The surface this antibody Fv covers on Probable head completion protein 1 is made of strands and neighbouring loops, with a little helix. Hydrophobic side chains lie there alongside lysines and other polar groups.

Target sequence: MIFSQVTLQVEKTVKKKNGAEDNVIKPITLPAVKQRISQSRLDEFSMIGLGKNVRYELNGIGEMEDLIFNYFLDEKGETFKRTTWERNPKNNKMILEGLVSNGI

Starting Fv: VH: EVQLVESGAEVKKPGSSVKVSCKASGDSIDDYAFSWVRQAPGQGLEWMGGILPIFDLKNYAQKFQGRVTITADESTSTAYMELSSLRSEDTAVYYCARGPDIEKQILKPKFYLDVWGQGTTVTVSS VL: QSALTQPASVSGSLGQSVTISCTGSSSVIGRYSSVSWYQQHPGKAPNLMIYDSNRASGVSNRFSGSKSGNTASLTISGLQAEDEADYYCSSARFPLTYVFGGGTKLTVL

The predicted pose of the binder on its target:
């Protein structure tokens, strides 16, 4: 079991005091367990040219699946583009997957 | 300077509910996590639950799951804690407390409760 | 029982130093957890003193915090009568989950 952290770059619309709306990034750091990706899945990504990817499991609280974000940071601050954010109905945990964002 | 002002003392009968308010003066509550911590007479501090209003995320200690409801009203900068099915063991002082601004918490966040309300005494007796 | 263990009481003489320990399992105090310390005088709300190794605003440099393994420590040097209070440690890895120790009564002799 590899205990880690992720920081979700949650996208929010907030209302300013003058009534205007603003689109902002609100970060939240969450505990996560880093998961292994099977060798066959890694081989599949390599064959189609996809780069480094990661998978995490998080404890689900509230309506976490309703958080909207396109990017997250790993425990070292590396940026990943989110590919999966869903609740596992069997154990009520969140599944987070992403690919490294710094390709080009 | 932010202050947390809680509602007044309450005397309740077993089986009833209590709702305690916590008004934050000064700043918006959106980017802060708010917690409720209680203390029975002669006892230690016990975390009950909290809310992060910007995300509408709530979490409760397992002991209180099913009896506690925590909400926030961003327009009035007020957090609420409601505890149902009261028992004599629920006699305590109920504190609200605020953590740091989450927007400033990246990579190595710090978690602490730096602003506390004055406490609300709830007495449960028949 | 609390998931964080503190001694029930400690004592020290005026001008001396004392250390209060706070121990938990690796799931409670460990990597990625923040430990904070609170002072509470009788009839008053708790007051944040230390978070990890940092002093809260306005807190005397006589107070310091440290962590080694699964044990956090609060050290108070140059004890003064006003330091006589209850002290609580708390641990969190997430802004919506806190665990408190059982508290330690500090007596200044």
């Amino acid at each position: 079991m590899i205990f880690s952290q992720v920081t979700l770059q949650v996208e929010k619309t907030v209302k300013k005091k003058n009534g205007a709306e603003d689109n902002v990034i609100k970060p939240i750091t969450l505990p996560a367990v880093k998961q292994r990706i099977s060798q066959s899945r890694l081989d599949e990504f390599s064959m189609i040219g996809l780069g480094k990817n990661v998978r995490y499991e998080l404890n689900g609280i509230g309506e976490m699946e309703d958080l909207i974000f396109n990017y997250f940071l790993d425990e070292k601050g590396e940026t990943f583009k989110r590919t999966t954010w869903e609740r596992n109905p069997k154990n009520n945990k969140m599944i987070l997957e992403g690919l490294v964002s710094n390709g080009i | 300077e932010v202050q947390l002002v809680e509602s007044g003392a309450e005397v309740k009968k077993p089986g009833s509910s209590v709702k305690v308010s916590c008004k934050a003066s000064g700043d918006s509550i959106d980017d802060y996590a708010f917690s409720w911590v209680r203390q029975a007479p002669g006892q230690g501090l016990e975390w009950m639950g909290g809310i992060l209003p910007i995300f509408d995320l709530k979490n409760y200690a397992q002991k209180f799951q099913g009896r506690v409801t925590i909400t926030a009203d961003e327009s009035t900068s007020t957090a609420y804690m409601e505890l149902s099915s009261l028992r004599s063991e629920d006699t305590a002082v109920y504190y609200c407390a605020r953590g740091p601004d989450i927007e400033k918490q990246i990579l190595k966040p710090k978690f602490y409760l730096d602003v506390w309300g004055q406490g609300t005494t709830v007495t449960v007796s028949s | 029982q609390s998931a964080l263990t503190q001694p029930a009481s400690v004592s020290g003489s005026l001008g001396q130093s004392v250390t209060i320990s706070c121990t938990g399992s690796s799931s409670v105090i460990g990597r990625y957890s923040s430990v904070s310390w609170y002072q509470q005088h009788p009839g008053k709300a708790p007051n944040l003193m230390i978070y990890d190794s940092n002093r809260a605003s306005g807190v005397s440099n006589r107070f310091s915090g440290s962590k080694s393994g699964n044990t956090a420590s609060l050290t108070i040097s140059g004890l003064q009568a006003e330091d006589e209070a209850d002290y609580y440690c708390s641990s969190a890895r997430f802004p919506l989950t806190y665990v408190f120790g059982g508290g330690t009564k500090l007596t200044v002799l």

All structures and binding effects described here come from computation, and none has been measured. Binder residues carry H: for the heavy chain or L: for the light chain, while target residues have no prefix. Numbering runs sequentially along each chain and follows no antibody scheme. Each trial modifies the reference, the best design so far, and its mutations are kept only if they improve on it.

Q: What happens with H:I102R and H:P109R in CDR-H3, plus L:F94H in CDR-L3?

A: The modelled interaction gets much weaker. In the reference, H:I102 grazes P27, H:P109 rests on T29, and L:F94 lies against I28, L30, P31 and I61. The variant cannot be placed reliably. Charged or polar groups may suit these mostly nonpolar contacts poorly, but no one mutation can be blamed.

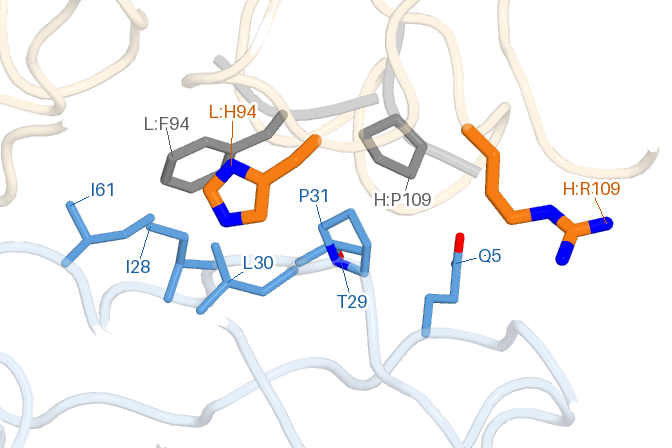
L:F94H and H:P109R near I28, T29, P31 and I61, with old side chains gray, new ones orange and target residues blue. Here and below, any dashes link polar atoms that lie close in one sampled model; the description keeps to bonds found in a majority of the models.

Q: How does H:D31P in CDR-H1 fare alongside H:I54V and H:F55S in CDR-H2?

A: This is expected to be a far weaker binder, and its position is uncertain. Proline cannot keep the salt bridge from H:D31 to K26, and valine shortens a side chain touching K12. Serine removes the ring that spans V10, K12, K26, I28 and L67, plausibly a large hydrophobic loss.

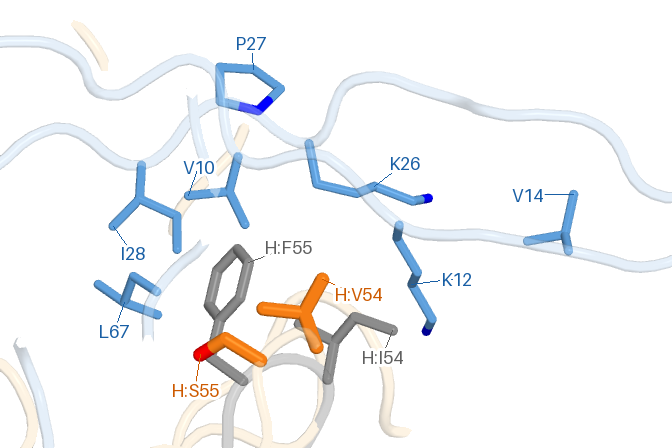
H:F55S and H:I54V beside V10, K12, K26, I28 and L67.

Q: What about H:F55L and H:L57V in CDR-H2, with L:F94H?

A: Predicted binding is much weaker, with no dependable pose. Both heavy-chain positions stay hydrophobic but shrink, so they may fall short of the V10 and I28 patch and of M64, respectively. The more polar histidine could also contribute.

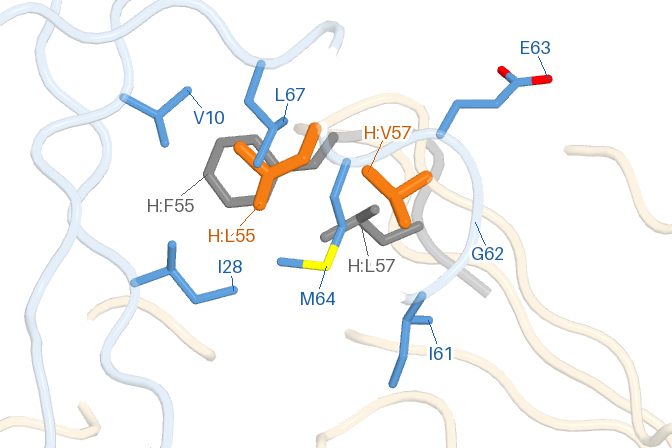
H:F55L and H:L57V among V10, I28, M64 and L67.

Q: What does L:F94W do alone?

A: It greatly weakens the modelled interaction. Phenylalanine fits against I28, L30, P31 and I61, whereas the tryptophan variant finds no convincing placement. Both are aromatic, which suggests that the larger ring is the wrong size or shape here.

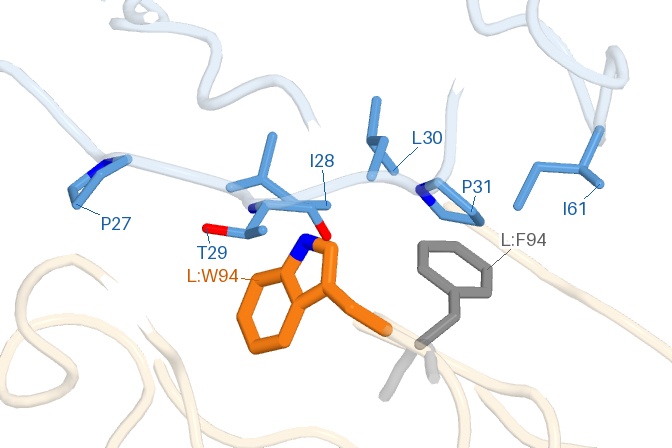
L:F94W overlaid on the reference pose, near I28, L30, P31 and I61.

Q: What comes of H:I54T and H:N59E in CDR-H2, with L:Y32G in CDR-L1?

A: Predicted binding is about the same, so the reference stays. H:T54 keeps the backbone hydrogen bond to K12, while H:E59 still touches I61 and adds a hydrogen bond to the G62 backbone. Glycine gives up the tyrosine's packing against S4 and Q5. CDR-H3 contacts also shift, and gains may offset losses.

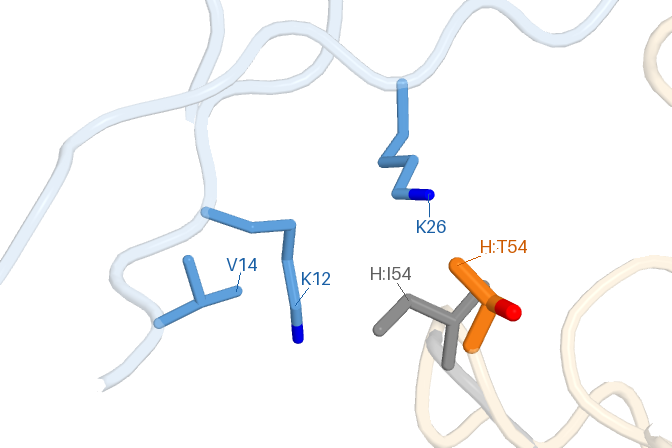
H:I54T with K12, V14 and K26.

Q: Does L:L96I in CDR-L3 make a difference?

A: Yes, a much weaker binder is expected. The leucine has no persistent target contact, and the variant has no reliable pose, so contacts do not explain this. Branching closer to the backbone might disturb the loop.

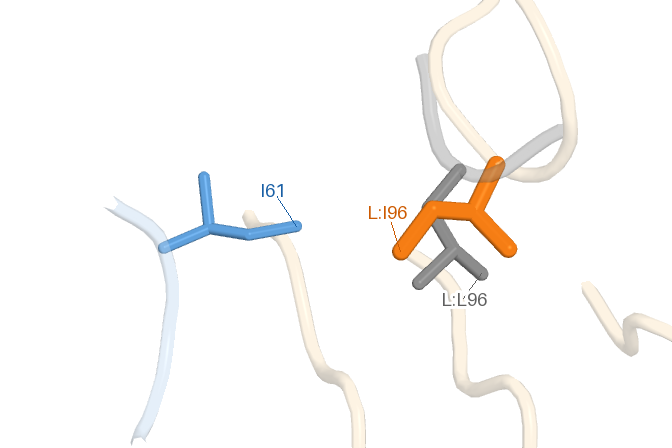
L:L96I overlaid on the reference pose, beside I61.

Q: How do H:D31E, H:N59F and L:Y32N act together across CDR-H1, CDR-H2 and CDR-L1?

A: The modelled interaction becomes far weaker. The acid paired with K26 lengthens, a bulky ring replaces the amide beside I61, and the ring against S4 and Q5 disappears. Without a trustworthy pose, any of these could be responsible.

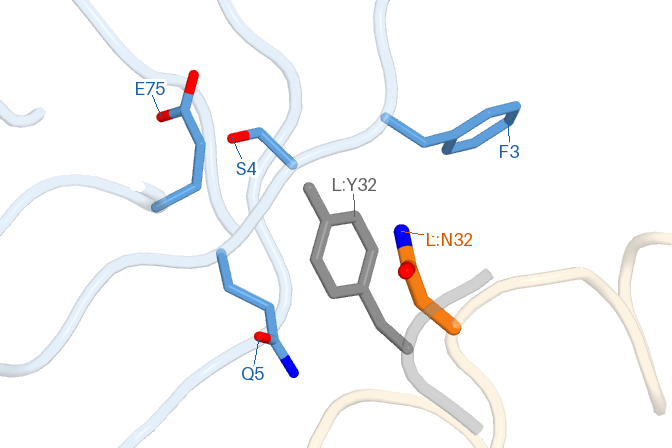
L:Y32N overlaid on the reference pose, near F3, S4 and Q5.

Q: What follows from H:L52R and H:L57F in CDR-H2, plus L:Y32L?

A: Expected binding weakens sharply, and no clear pose emerges. Arginine brings charge to where H:L52 brushes the nonpolar I28, and phenylalanine may crowd M64. Leucine also replaces the tyrosine over S4 and Q5, so the cause is unresolved.

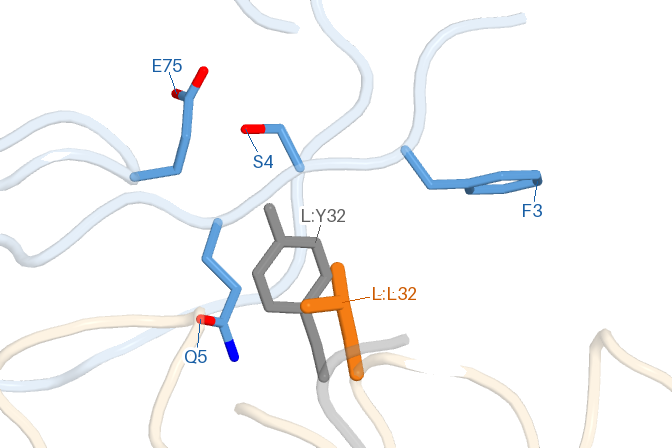
L:Y32L overlaid on the reference pose, near F3, S4 and Q5.

Q: And H:L57I by itself?

A: The modelled interaction gets weaker. Leucine meets M64, while isoleucine meets L67 instead, and L:Y32 gains contact with F3. The isomers have the same size and similar hydrophobicity, so shape appears to matter here.

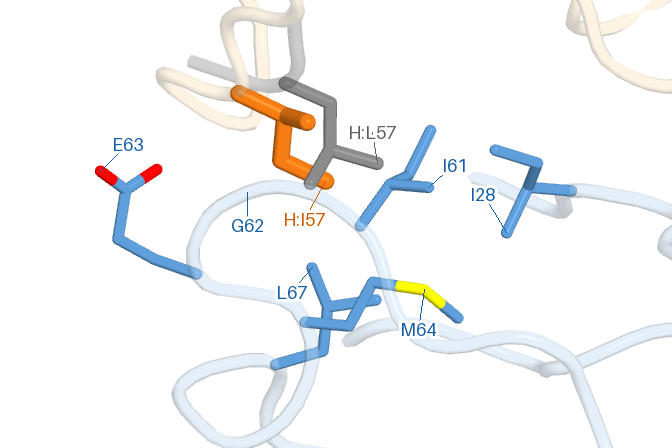
H:L57I near I61, M64 and L67.

Q: What is the effect of H:P109K in CDR-H3?

A: The variant is expected to be a far weaker binder. Proline sits against T29 and restricts its own backbone, whereas lysine is flexible and charged. No reliable pose results, perhaps because the loop loses both its shape and a compact contact.

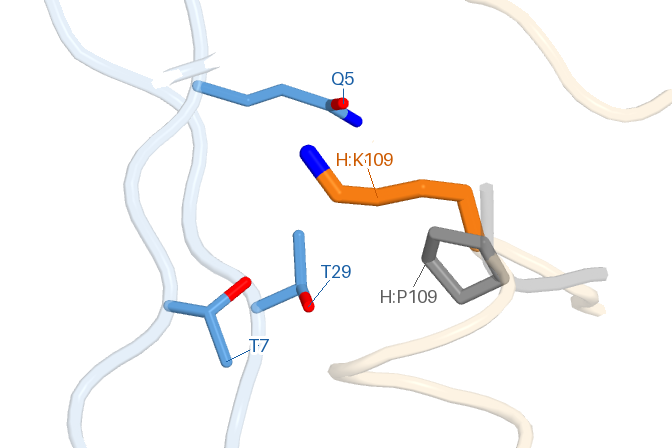
H:P109K overlaid on the reference pose, with Q5, T7 and T29.

Q: What if H:P109K comes with nearby H:L107Y and with L:F94S?

A: Predicted binding is again much weaker, with no settled placement. The mutations alter the leucine against G77, the proline against T29 and the ring beside P31 and I61. The lysine is damaging alone, so little can be learned about its companions.

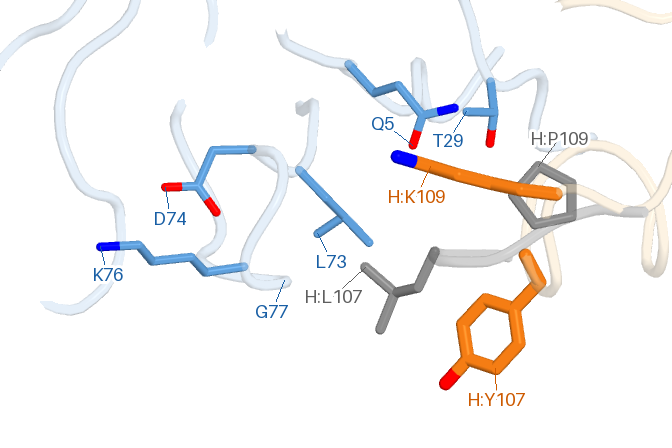
H:L107Y and H:P109K overlaid on the reference pose, near Q5, T29 and G77.

Q: How does L:R93P in CDR-L3 fare?

A: The modelled interaction gets stronger, and this becomes the reference. Arginine only skims F3 and P31, and proline skims P31. Elsewhere, the backbones of H:I106 and H:K108 gain hydrogen bonds to Q5, and that of H:K58 bonds to the G62 backbone. The H:D31 salt bridge to K26 is lost, as is packing by H:I106 on P27 and H:L107 on G77. Proline may stiffen its loop and reseat the Fv.

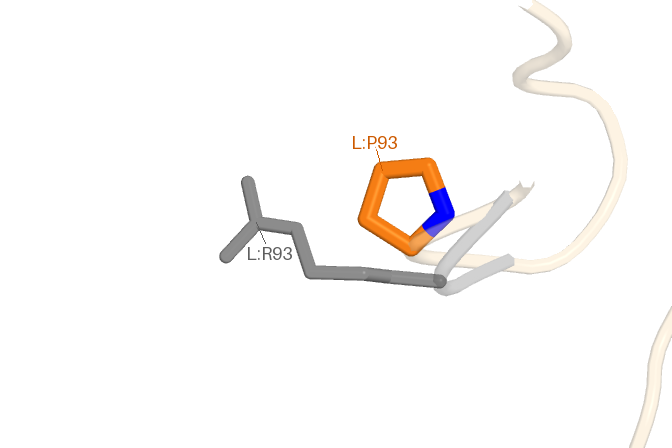
L:R93P with the old binder overlaid on the new pose, and no target residue near enough to draw.

Q: On this background, what do H:I54T and the CDR-L3 pair L:F94L and L:P95M do?

A: They give a weaker predicted binder. L:F94 now contacts L30, P31, L58, N59, I61 and M64, of which leucine retains only P31, N59 and I61. Methionine trades the proline's contact with L30 for I28, while H:T54 preserves the contacts with K12 and K26. The light-chain changes seem the likelier cause.

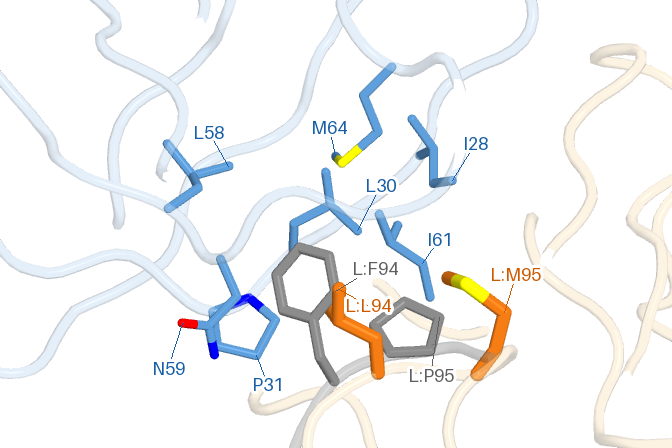
L:F94L and L:P95M with I28, L30, P31, N59 and I61.

Q: What does L:F94L do without those companions?

A: The modelled interaction gets far weaker. The ring's broad contact, including L30 and M64, gives way to an uncertain pose. Leucine seems a poor substitute, and one or both companions in the previous trial apparently soften the loss.

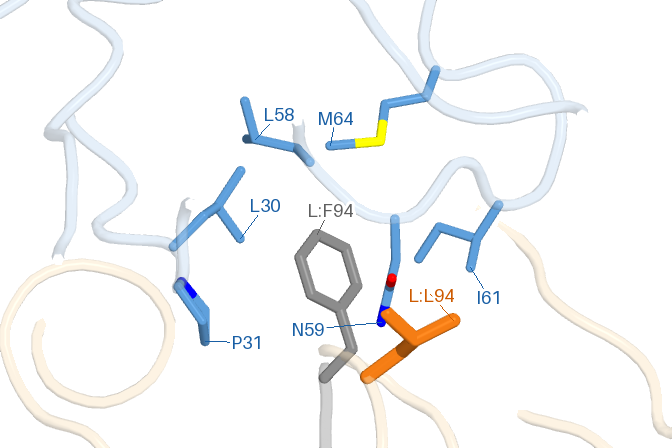
L:F94L overlaid on the reference pose, near L30, P31, I61 and M64.

Q: Does L:R31T in CDR-L1 change anything?

A: It is expected to be a stronger binder and becomes the reference. Neither side chain touches the target consistently, so contacts offer no explanation. Removing a long, positively charged group near the interface might help indirectly.

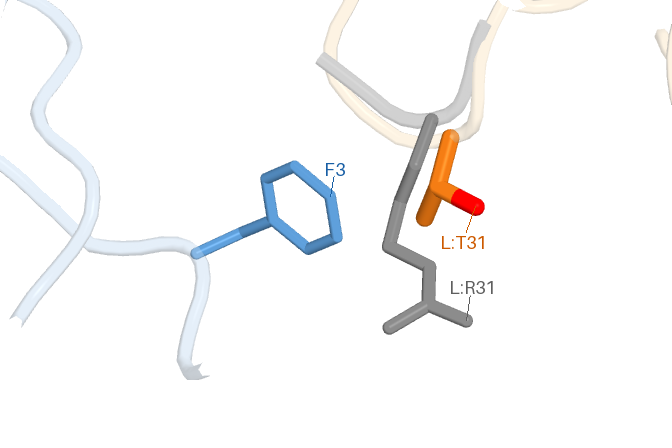
L:R31T near F3.

Q: What results from H:K108Y in CDR-H3, together with L:T31G and L:F94D?

A: The modelled interaction strengthens, and all three mutations enter the reference. L:D94 exchanges broad hydrophobic packing for a hydrogen bond to N59 while still touching I61. H:Y108 keeps the backbone bond to Q5, L:G31 lightly meets F3, and L:Y32 gains P31. The H:K58 bond to G62 and the H:E103 salt bridge to K26 disappear. A short carboxylate plausibly suits the N59 amide, but the credit cannot be assigned to any one mutation.

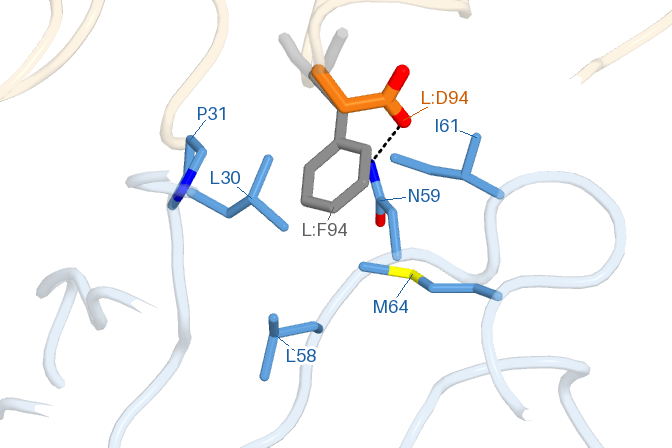
L:F94D among L30, P31, N59 and I61.

Q: What happens when L:G31A adds a methyl group to CDR-L1?

A: Predicted binding is essentially unchanged, and glycine stays. Alanine loses the faint contact with F3, which suggests that this contact contributes little.

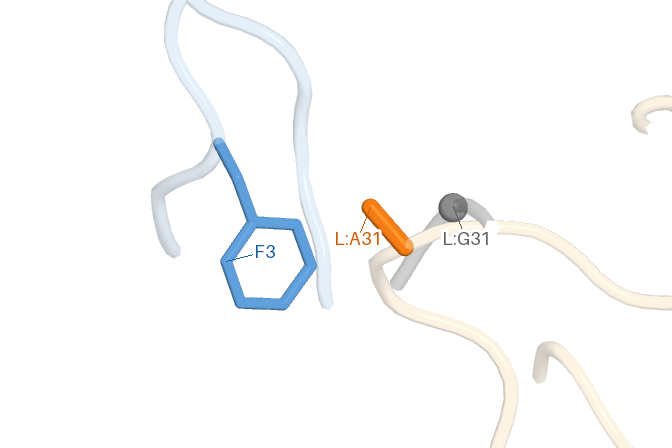
L:G31A near F3.

Q: How does L:D94W in CDR-L3 compare with the reference?

A: A much weaker binder is expected. Tryptophan lies against P31, L58 and N59 but lacks the aspartate's hydrogen bond to N59 and its contact with I61. H:N59 also loses its bond to the G62 backbone, although H:E103 regains the K26 salt bridge and touches P27. As with L:F94W, the bulky ring may disturb how the Fv sits.

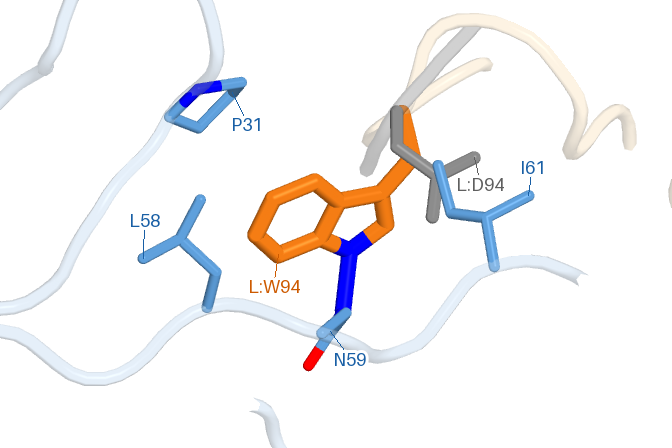
L:D94W with P31, L58, N59 and I61.

The best design carries H:K108Y, L:R31G, L:R93P and L:F94D, and is expected to be a far stronger binder than the starting Fv. Its interface is modelled with confidence.

Final Fv: VH: EVQLVESGAEVKKPGSSVKVSCKASGDSIDDYAFSWVRQAPGQGLEWMGGILPIFDLKNYAQKFQGRVTITADESTSTAYMELSSLRSEDTAVYYCARGPDIEKQILYPKFYLDVWGQGTTVTVSS VL: QSALTQPASVSGSLGQSVTISCTGSSSVIGGYSSVSWYQQHPGKAPNLMIYDSNRASGVSNRFSGSKSGNTASLTISGLQAEDEADYYCSSAPDPLTYVFGGGTKLTVL

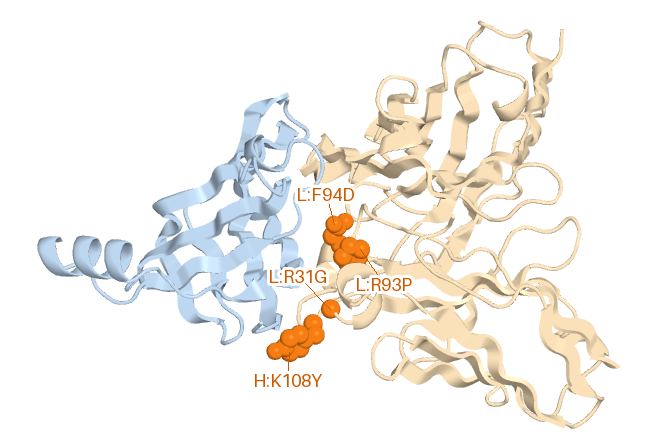
The whole final complex, with the target pale blue, the binder pale orange and side chains that differ from the start as orange spheres.

Against this target, the predictions favor well-fitted hydrophobic side chains in CDR-H2: H:F55 over V10, K26, I28 and L67, and leucine at H:L57 against I61 and M64. The compact H:P109 suits T29 and P31, and the L:Y32 ring covers F3 and P31, though H:F55 and L:Y32 are changed only in combinations. Hydrogen bonds accompany this packing, running from the binder's backbone at H:I54 to K12, H:Q105 to T29, and H:I106 and H:Y108 to Q5, and from H:N59 to the G62 backbone.

In the light chain, the predictions favor proline at L:P93, a small uncharged residue at L:G31 and, with its accompanying mutations, a short hydrogen-bonding side chain at L:D94 facing N59. They argue against tryptophan or leucine at that last position, isoleucine in place of H:L57 or L:L96, and a long positive side chain in place of H:P109.